User: How does this starting minibinder sit on the bacterial toxin HigB-2?

Target: MVIKETSVFTKLVNELLDHESYRLLQLRLVADPEAGQLIPGTGGLRKIRWQGSGRGKRGGVRVIYYWAVREAVVLMLLMYGKNEQDDLTAAQKKVLVALVREEFR

Starting design: QSSFAKASKRGRAIFGMYAAFTAKLIGEETDEAKELFKEAREYLGDEIAQKLYDNGDDIDEELDAVD

The two are predicted to dock like this:
């Protein structure tokens, strides 16, 4: 099993989550790639809440990823603070679904 | 990275929309995000790209229509 990041996700995680907390998230997903909740209507996108060691913007984040079971890949797609929004918009869902489809056709 | 949905005009357009949405979400817009959205506009047409950016409706249908 491999954890992959988009270049967009790499910038987000470096800005929003401390390295130790991200390592713990990666270990959690290696142990159980289905830990995140399935996002309805997306064909397999998942959301997991994670807590960093800091306060404010680094404290609590939502992480969007895709578990490609056949390829054994966890694709890290998006991260944002809980204060930014609660749920993905329809537009965001459709674009992420299209991105995953192009990556794993 | 070149194999990551960026190998084709369709893939680059999708990645550009994704990058633009991400920049909008966090309130930060980089030169990279602007360039990627420009590629999406060139592939989709300005009107269609803006419609998808605002609403996100039926991106697969809009992408197929361009092909």

Reply: The structures are computed, and every verdict on binding is a prediction drawn from a modeled interface, not a measurement.

The binder's first helix lies across a largely nonpolar target surface that includes Val8, Leu12, Leu78, Val95 and Leu99. From the binder's fourth helix, Ile59 touches target Val95. Salt bridges join binder Arg10, Glu32 and Asp60 to target Glu102, Lys11 and Arg101, respectively. Each step edits the binder and is compared with the parent, the best design so far.

User: What happens with tryptophan in place of Tyr18?

Reply: Predicted affinity is far lower. The tyrosine, on the first helix, nestles among target Thr6, Val8, Leu77, Leu96 and Leu99, hydrogen bonding to Thr6 and the Leu77 backbone. Tryptophan gives no reliable pose, perhaps because it is bulkier and lacks the hydroxyl.

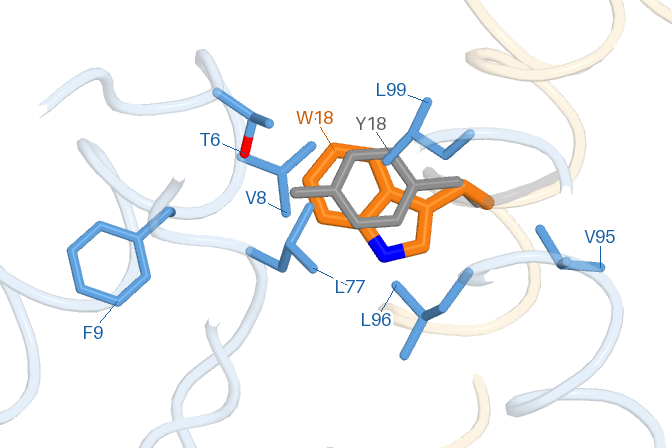
Tryptophan (orange) in place of Tyr18 (gray), with target residues in blue, including Thr6, Leu77 and Leu99. Each close-up shows one of several predicted models, with close polar atoms joined by dashes; the text follows the consensus of the predictions, so the two can differ.

User: And asparagine in place of Tyr18?

Reply: The calculation strongly disfavors it, and the placement is again uncertain. Asparagine can hydrogen bond, but is probably too short to reach the same partners or fill the ring's space. Tyrosine stays.

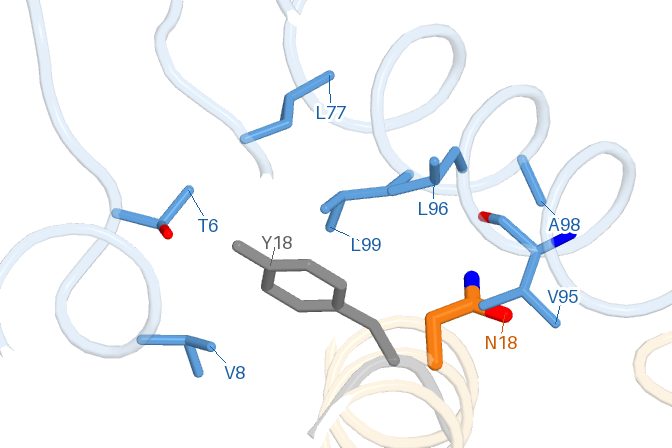
Asparagine in place of Tyr18, laid onto the parent's pose, near target Thr6, Val8 and Leu77.

User: What about glutamate in place of Asp60?

Reply: This is superior by the score and becomes the parent. Glutamate keeps the salt bridge to target Arg101 and also packs against it and Ala98, plausibly thanks to its extra methylene. Binder Ser8 gains a hydrogen bond to target Glu102.

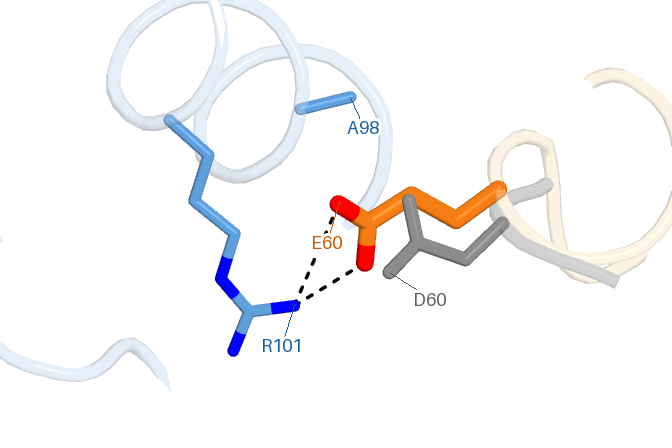
Glutamate in place of Asp60, with target Ala98 and Arg101.

User: Suppose one step puts valine in place of Thr22, isoleucine in place of Leu25, aspartate in place of Glu28 and alanine in place of Gly56?

Reply: The combination is more likely to bind, by the model, and all four edits carry forward. On the first helix, Val22 keeps threonine's contacts with target Val8, Leu12 and Leu78, now without a polar hydroxyl. Position 25 trades target Leu78, Tyr80 and Gln85 for Gln92.

In the binder's loops, Asp28 remains near a like charge, target Glu15. Ala56 rests on target Ala91, which glycine only grazed, and the backbone of binder Asp57 gains a hydrogen bond to target Lys94. This step cannot assign credit to any one edit.

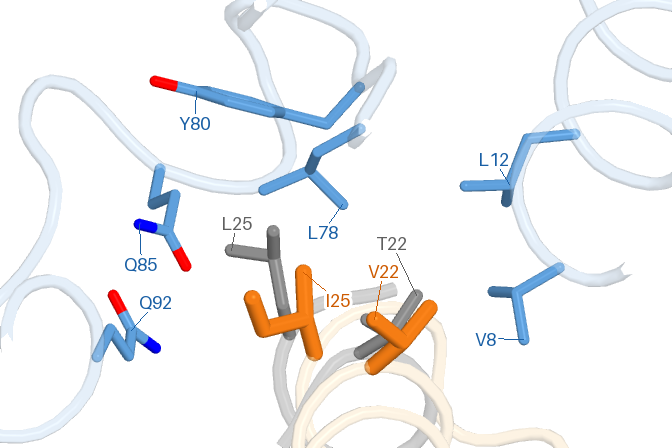
Isoleucine in place of Leu25 and valine in place of Thr22, with target Val8, Leu12, Leu78 and Gln92.

User: What does leucine in place of Ile25 do alone?

Reply: It is expected to hurt, so isoleucine stays. Leucine recovers target Leu78, Tyr80 and Gln85 but gives up Gln92. This reversal suggests that isoleucine contributes to the previous gain, and that touching more residues need not mean fitting better.

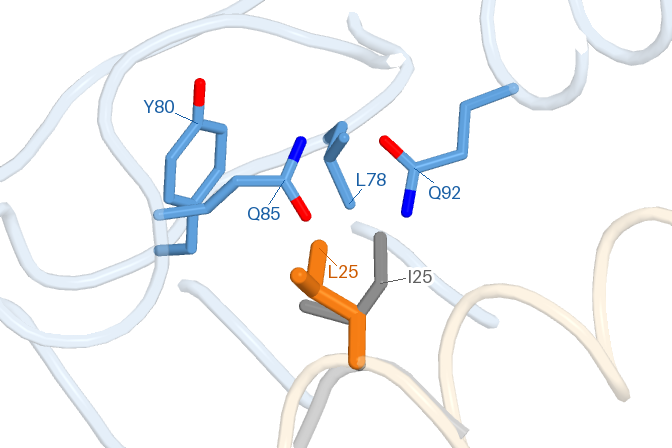
Leucine in place of Ile25, with target Leu78, Tyr80, Gln85 and Gln92.

User: How does phenylalanine in place of Ile59 fare?

Reply: It is inferior by the score. Isoleucine lies against target Lys94 and Val95, whereas the ring touches Val95 and Ala98. Binder Met17 also loses Val95, so the ring may disturb the packing around that valine.

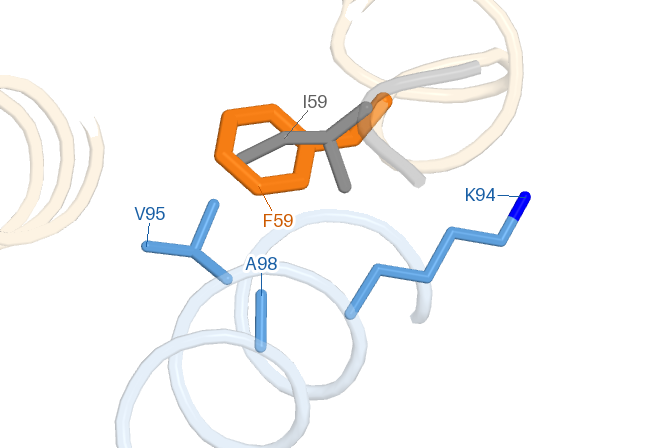
Phenylalanine in place of Ile59, with target Lys94, Val95 and Ala98.

User: And arginine in place of Ile59?

Reply: By the model, binding is much less likely. Arginine finds no lasting partner, and binder Glu60 loses its bridge to target Arg101. A long, charged side chain seems a poor substitute for compact nonpolar packing here.

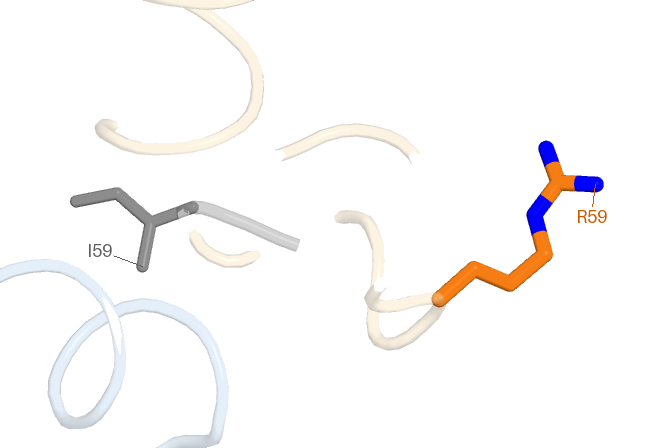
Arginine in place of Ile59, with the old binder laid onto the new pose and no target residue close enough to draw.

User: What about lysine in place of Ile25?

Reply: Predicted affinity falls sharply. Lysine touches target Tyr80 instead of Gln92, and the bridge from binder Glu32 to target Lys11 disappears. A flexible, charged chain may seat this end of the helix poorly.

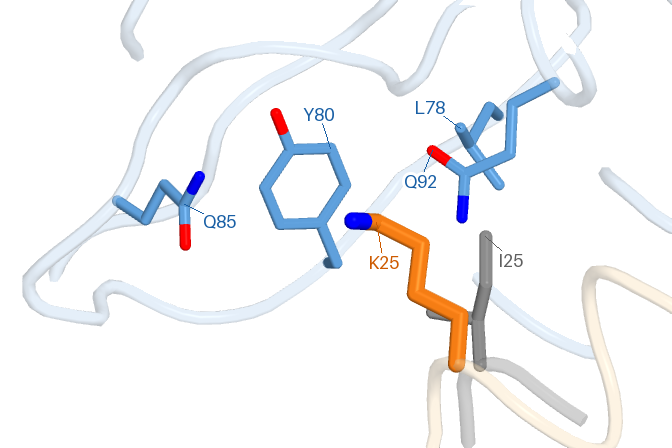
Lysine in place of Ile25, with target Leu78, Tyr80, Gln85 and Gln92.

User: And isoleucine in place of Met17?

Reply: The calculation favors it, making this the new parent. Both side chains pack from the first helix onto target Val95, so the contacts do not explain the gain. Isoleucine's lower flexibility is one possible reason.

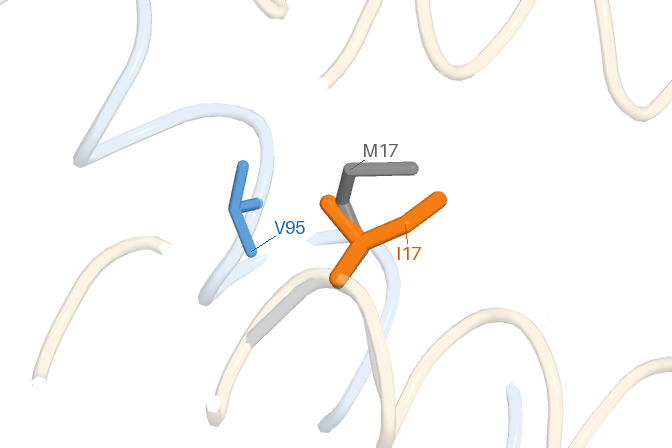
Isoleucine in place of Met17, with target Val95.

User: What does asparagine in place of Glu60 do?

Reply: It is expected to weaken binding. The salt bridge to target Arg101 goes, and the shorter, neutral amide only brushes that residue and Ala98. Both charge and reach appear useful.

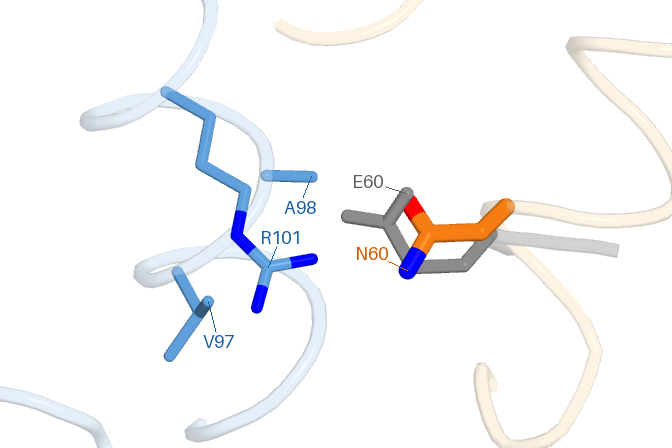
Asparagine in place of Glu60, with target Val97, Ala98 and Arg101.

User: With Ile17 in the parent, what about phenylalanine in place of Ile59?

Reply: It is far inferior by the score. The ring keeps target Lys94 and Val95 and adds Ala98, while binder Ala56 gains Lys94. However, hydrogen bonds vanish between the binder's Ala5 backbone and target Glu103, and between binder Ser8 and target Glu102. Local bulk may be shifting distant parts of the interface.

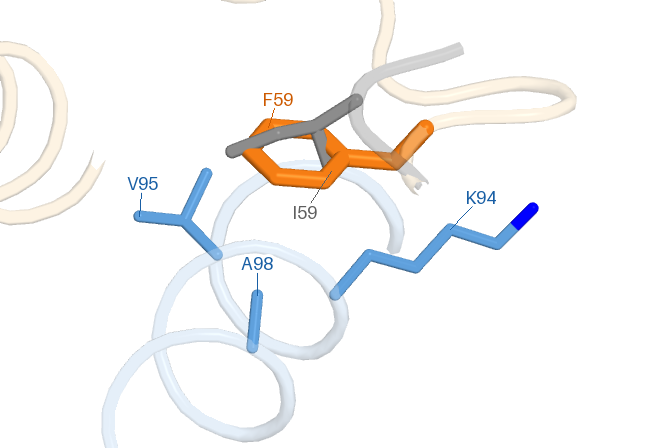
Phenylalanine in place of Ile59, beside target Lys94, Val95 and Ala98.

User: And arginine in place of Ala5?

Reply: Predicted affinity is about the same, and the parent stands. This loop position loses its backbone hydrogen bond to target Glu103, and arginine just grazes target Ser7. That bond alone seems not to be decisive.

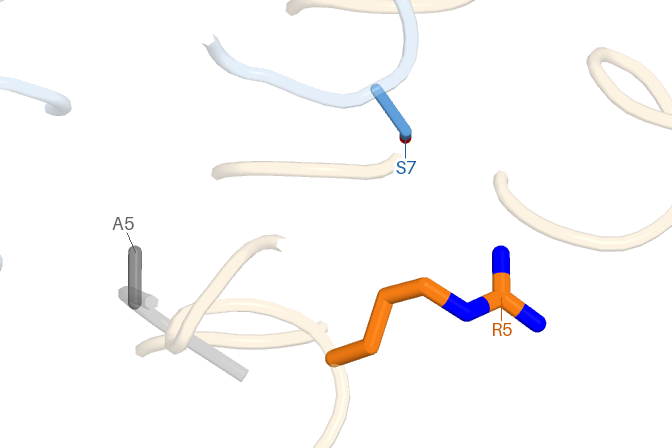
Arginine in place of Ala5, with the old binder laid onto the new pose, near target Ser7.

User: What happens with methionine in place of Arg10?

Reply: The model makes binding far less likely. Arginine, on the first helix, packs against target Glu102 and forms a salt bridge with it, despite the like charge of target Arg105 nearby. Methionine yields no dependable pose, suggesting that the charge pair helps anchor the binder.

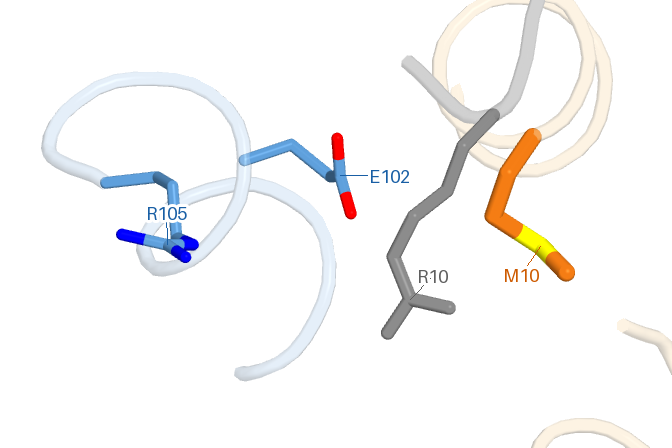
Methionine in place of Arg10, with target Glu102 and Arg105.

User: How about glutamate in place of Ile25?

Reply: The calculation disfavors it. Glutamate keeps contact with target Gln92 and adds a hydrogen bond to it, and binder Phe21 gains target Ala91. But binder Phe4, Phe15 and Ile17 lose target Thr6, Val8 and Val95, respectively. The new bond apparently does not repay the lost packing.

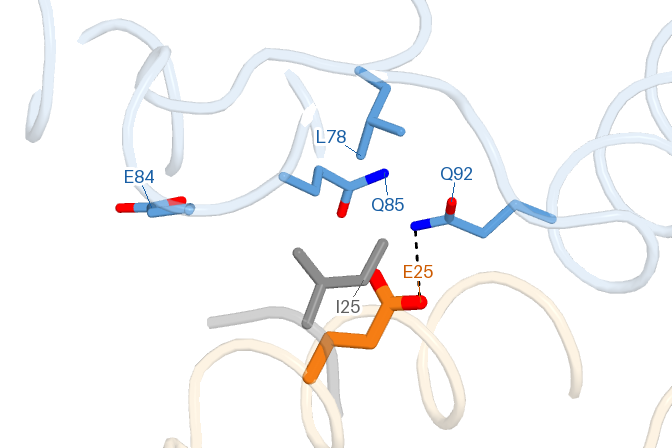
Glutamate in place of Ile25, with target Leu78, Glu84, Gln85 and Gln92.

User: What if one step has serine in place of Gly11, leucine in place of Ile25, phenylalanine in place of Ile59 and aspartate in place of Glu60?

Reply: Together they are expected to hurt greatly. Ser11, on the first helix, packs and hydrogen bonds with target Glu102, which glycine scarcely reached. Leu25 swaps target Gln92 for Leu78, Tyr80 and Gln85, Phe59 swaps target Lys94 for Ala98, and Asp60 no longer holds target Arg101.

Binder Phe4 also loses target Leu75, and binder Ala5 and Ser8 lose their hydrogen bonds. Leu25 and Phe59 are each disfavored alone, so serine's own effect remains unknown.

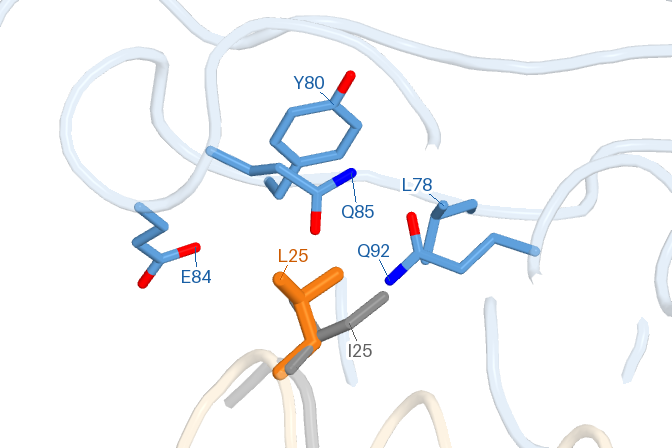
Leucine in place of Ile25, with target Leu78, Tyr80, Glu84, Gln85 and Gln92.

User: And methionine in place of Phe21?

Reply: Predicted affinity is higher, and the edit is kept. Methionine, on the first helix, touches the same target residues as the ring: Gln92, Val95 and Leu96. Binder Ile25 adds target Tyr80 and Gln85, so the slimmer, flexible chain may let its neighbor settle closer.

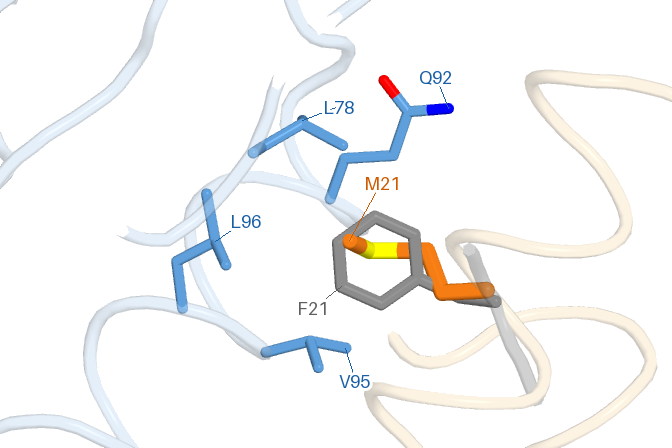
Methionine in place of Phe21, with target Leu78, Gln92, Val95 and Leu96.

User: What about leucine in place of Val22?

Reply: It is heavily disfavored by the calculation. Leucine meets the same target Val8, Leu12 and Leu78, but binder Ile25 loses target Gln85. The site probably suits a side chain the size of valine or threonine, with leucine propping the helix away.

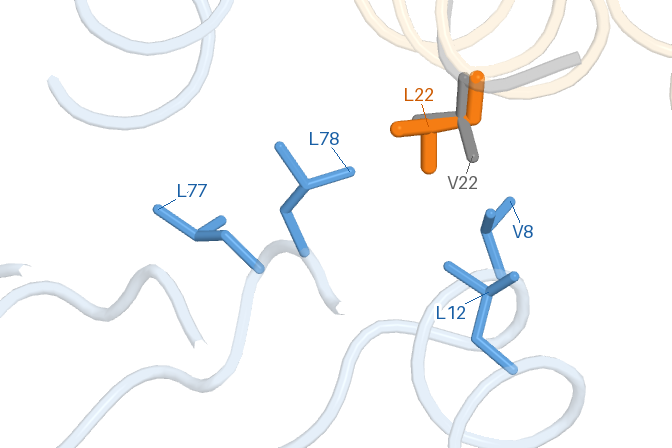
Leucine in place of Val22, with target Val8, Leu12, Leu77 and Leu78.

User: Which design is best overall?

Reply: The one carrying Ile17, Met21, Val22, Ile25, Asp28, Ala56 and Glu60. It is far superior to the start by the score, and its predicted interface is confident.

Final design: QSSFAKASKRGRAIFGIYAAMVAKIIGDETDEAKELFKEAREYLGDEIAQKLYDNADDIEEELDAVD

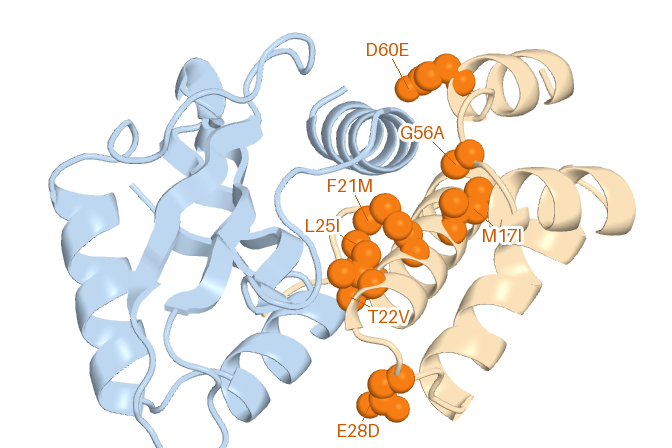
The final complex, with the target pale blue, the binder pale orange and side chains that differ from the start as orange spheres.

User: What does this target want from a binder?

Reply: The predictions favor a closely fitted nonpolar helix face with charge pairs at its edges. Binder Tyr18 is central, offering a ring for packing and hydrogen bonds to target Thr6 and Leu77. Around target Val95, they favor isoleucine at binder positions 17 and 59 and methionine at 21. Binder position 22 suits a small branched residue such as valine, and 25 suits isoleucine facing target Gln92.

At the edges, the calculation prefers binder Arg10 against target Glu102 and binder Glu60 against target Arg101. Binder Phe4, Ile14, Phe15, Ile26 and Glu32 also make contacts, though no edit tests them.

The predictions argue against replacing Tyr18, adding bulk at 22 or 59, putting leucine at 25, introducing charge at 25 or 59, and removing it at 10 or 60.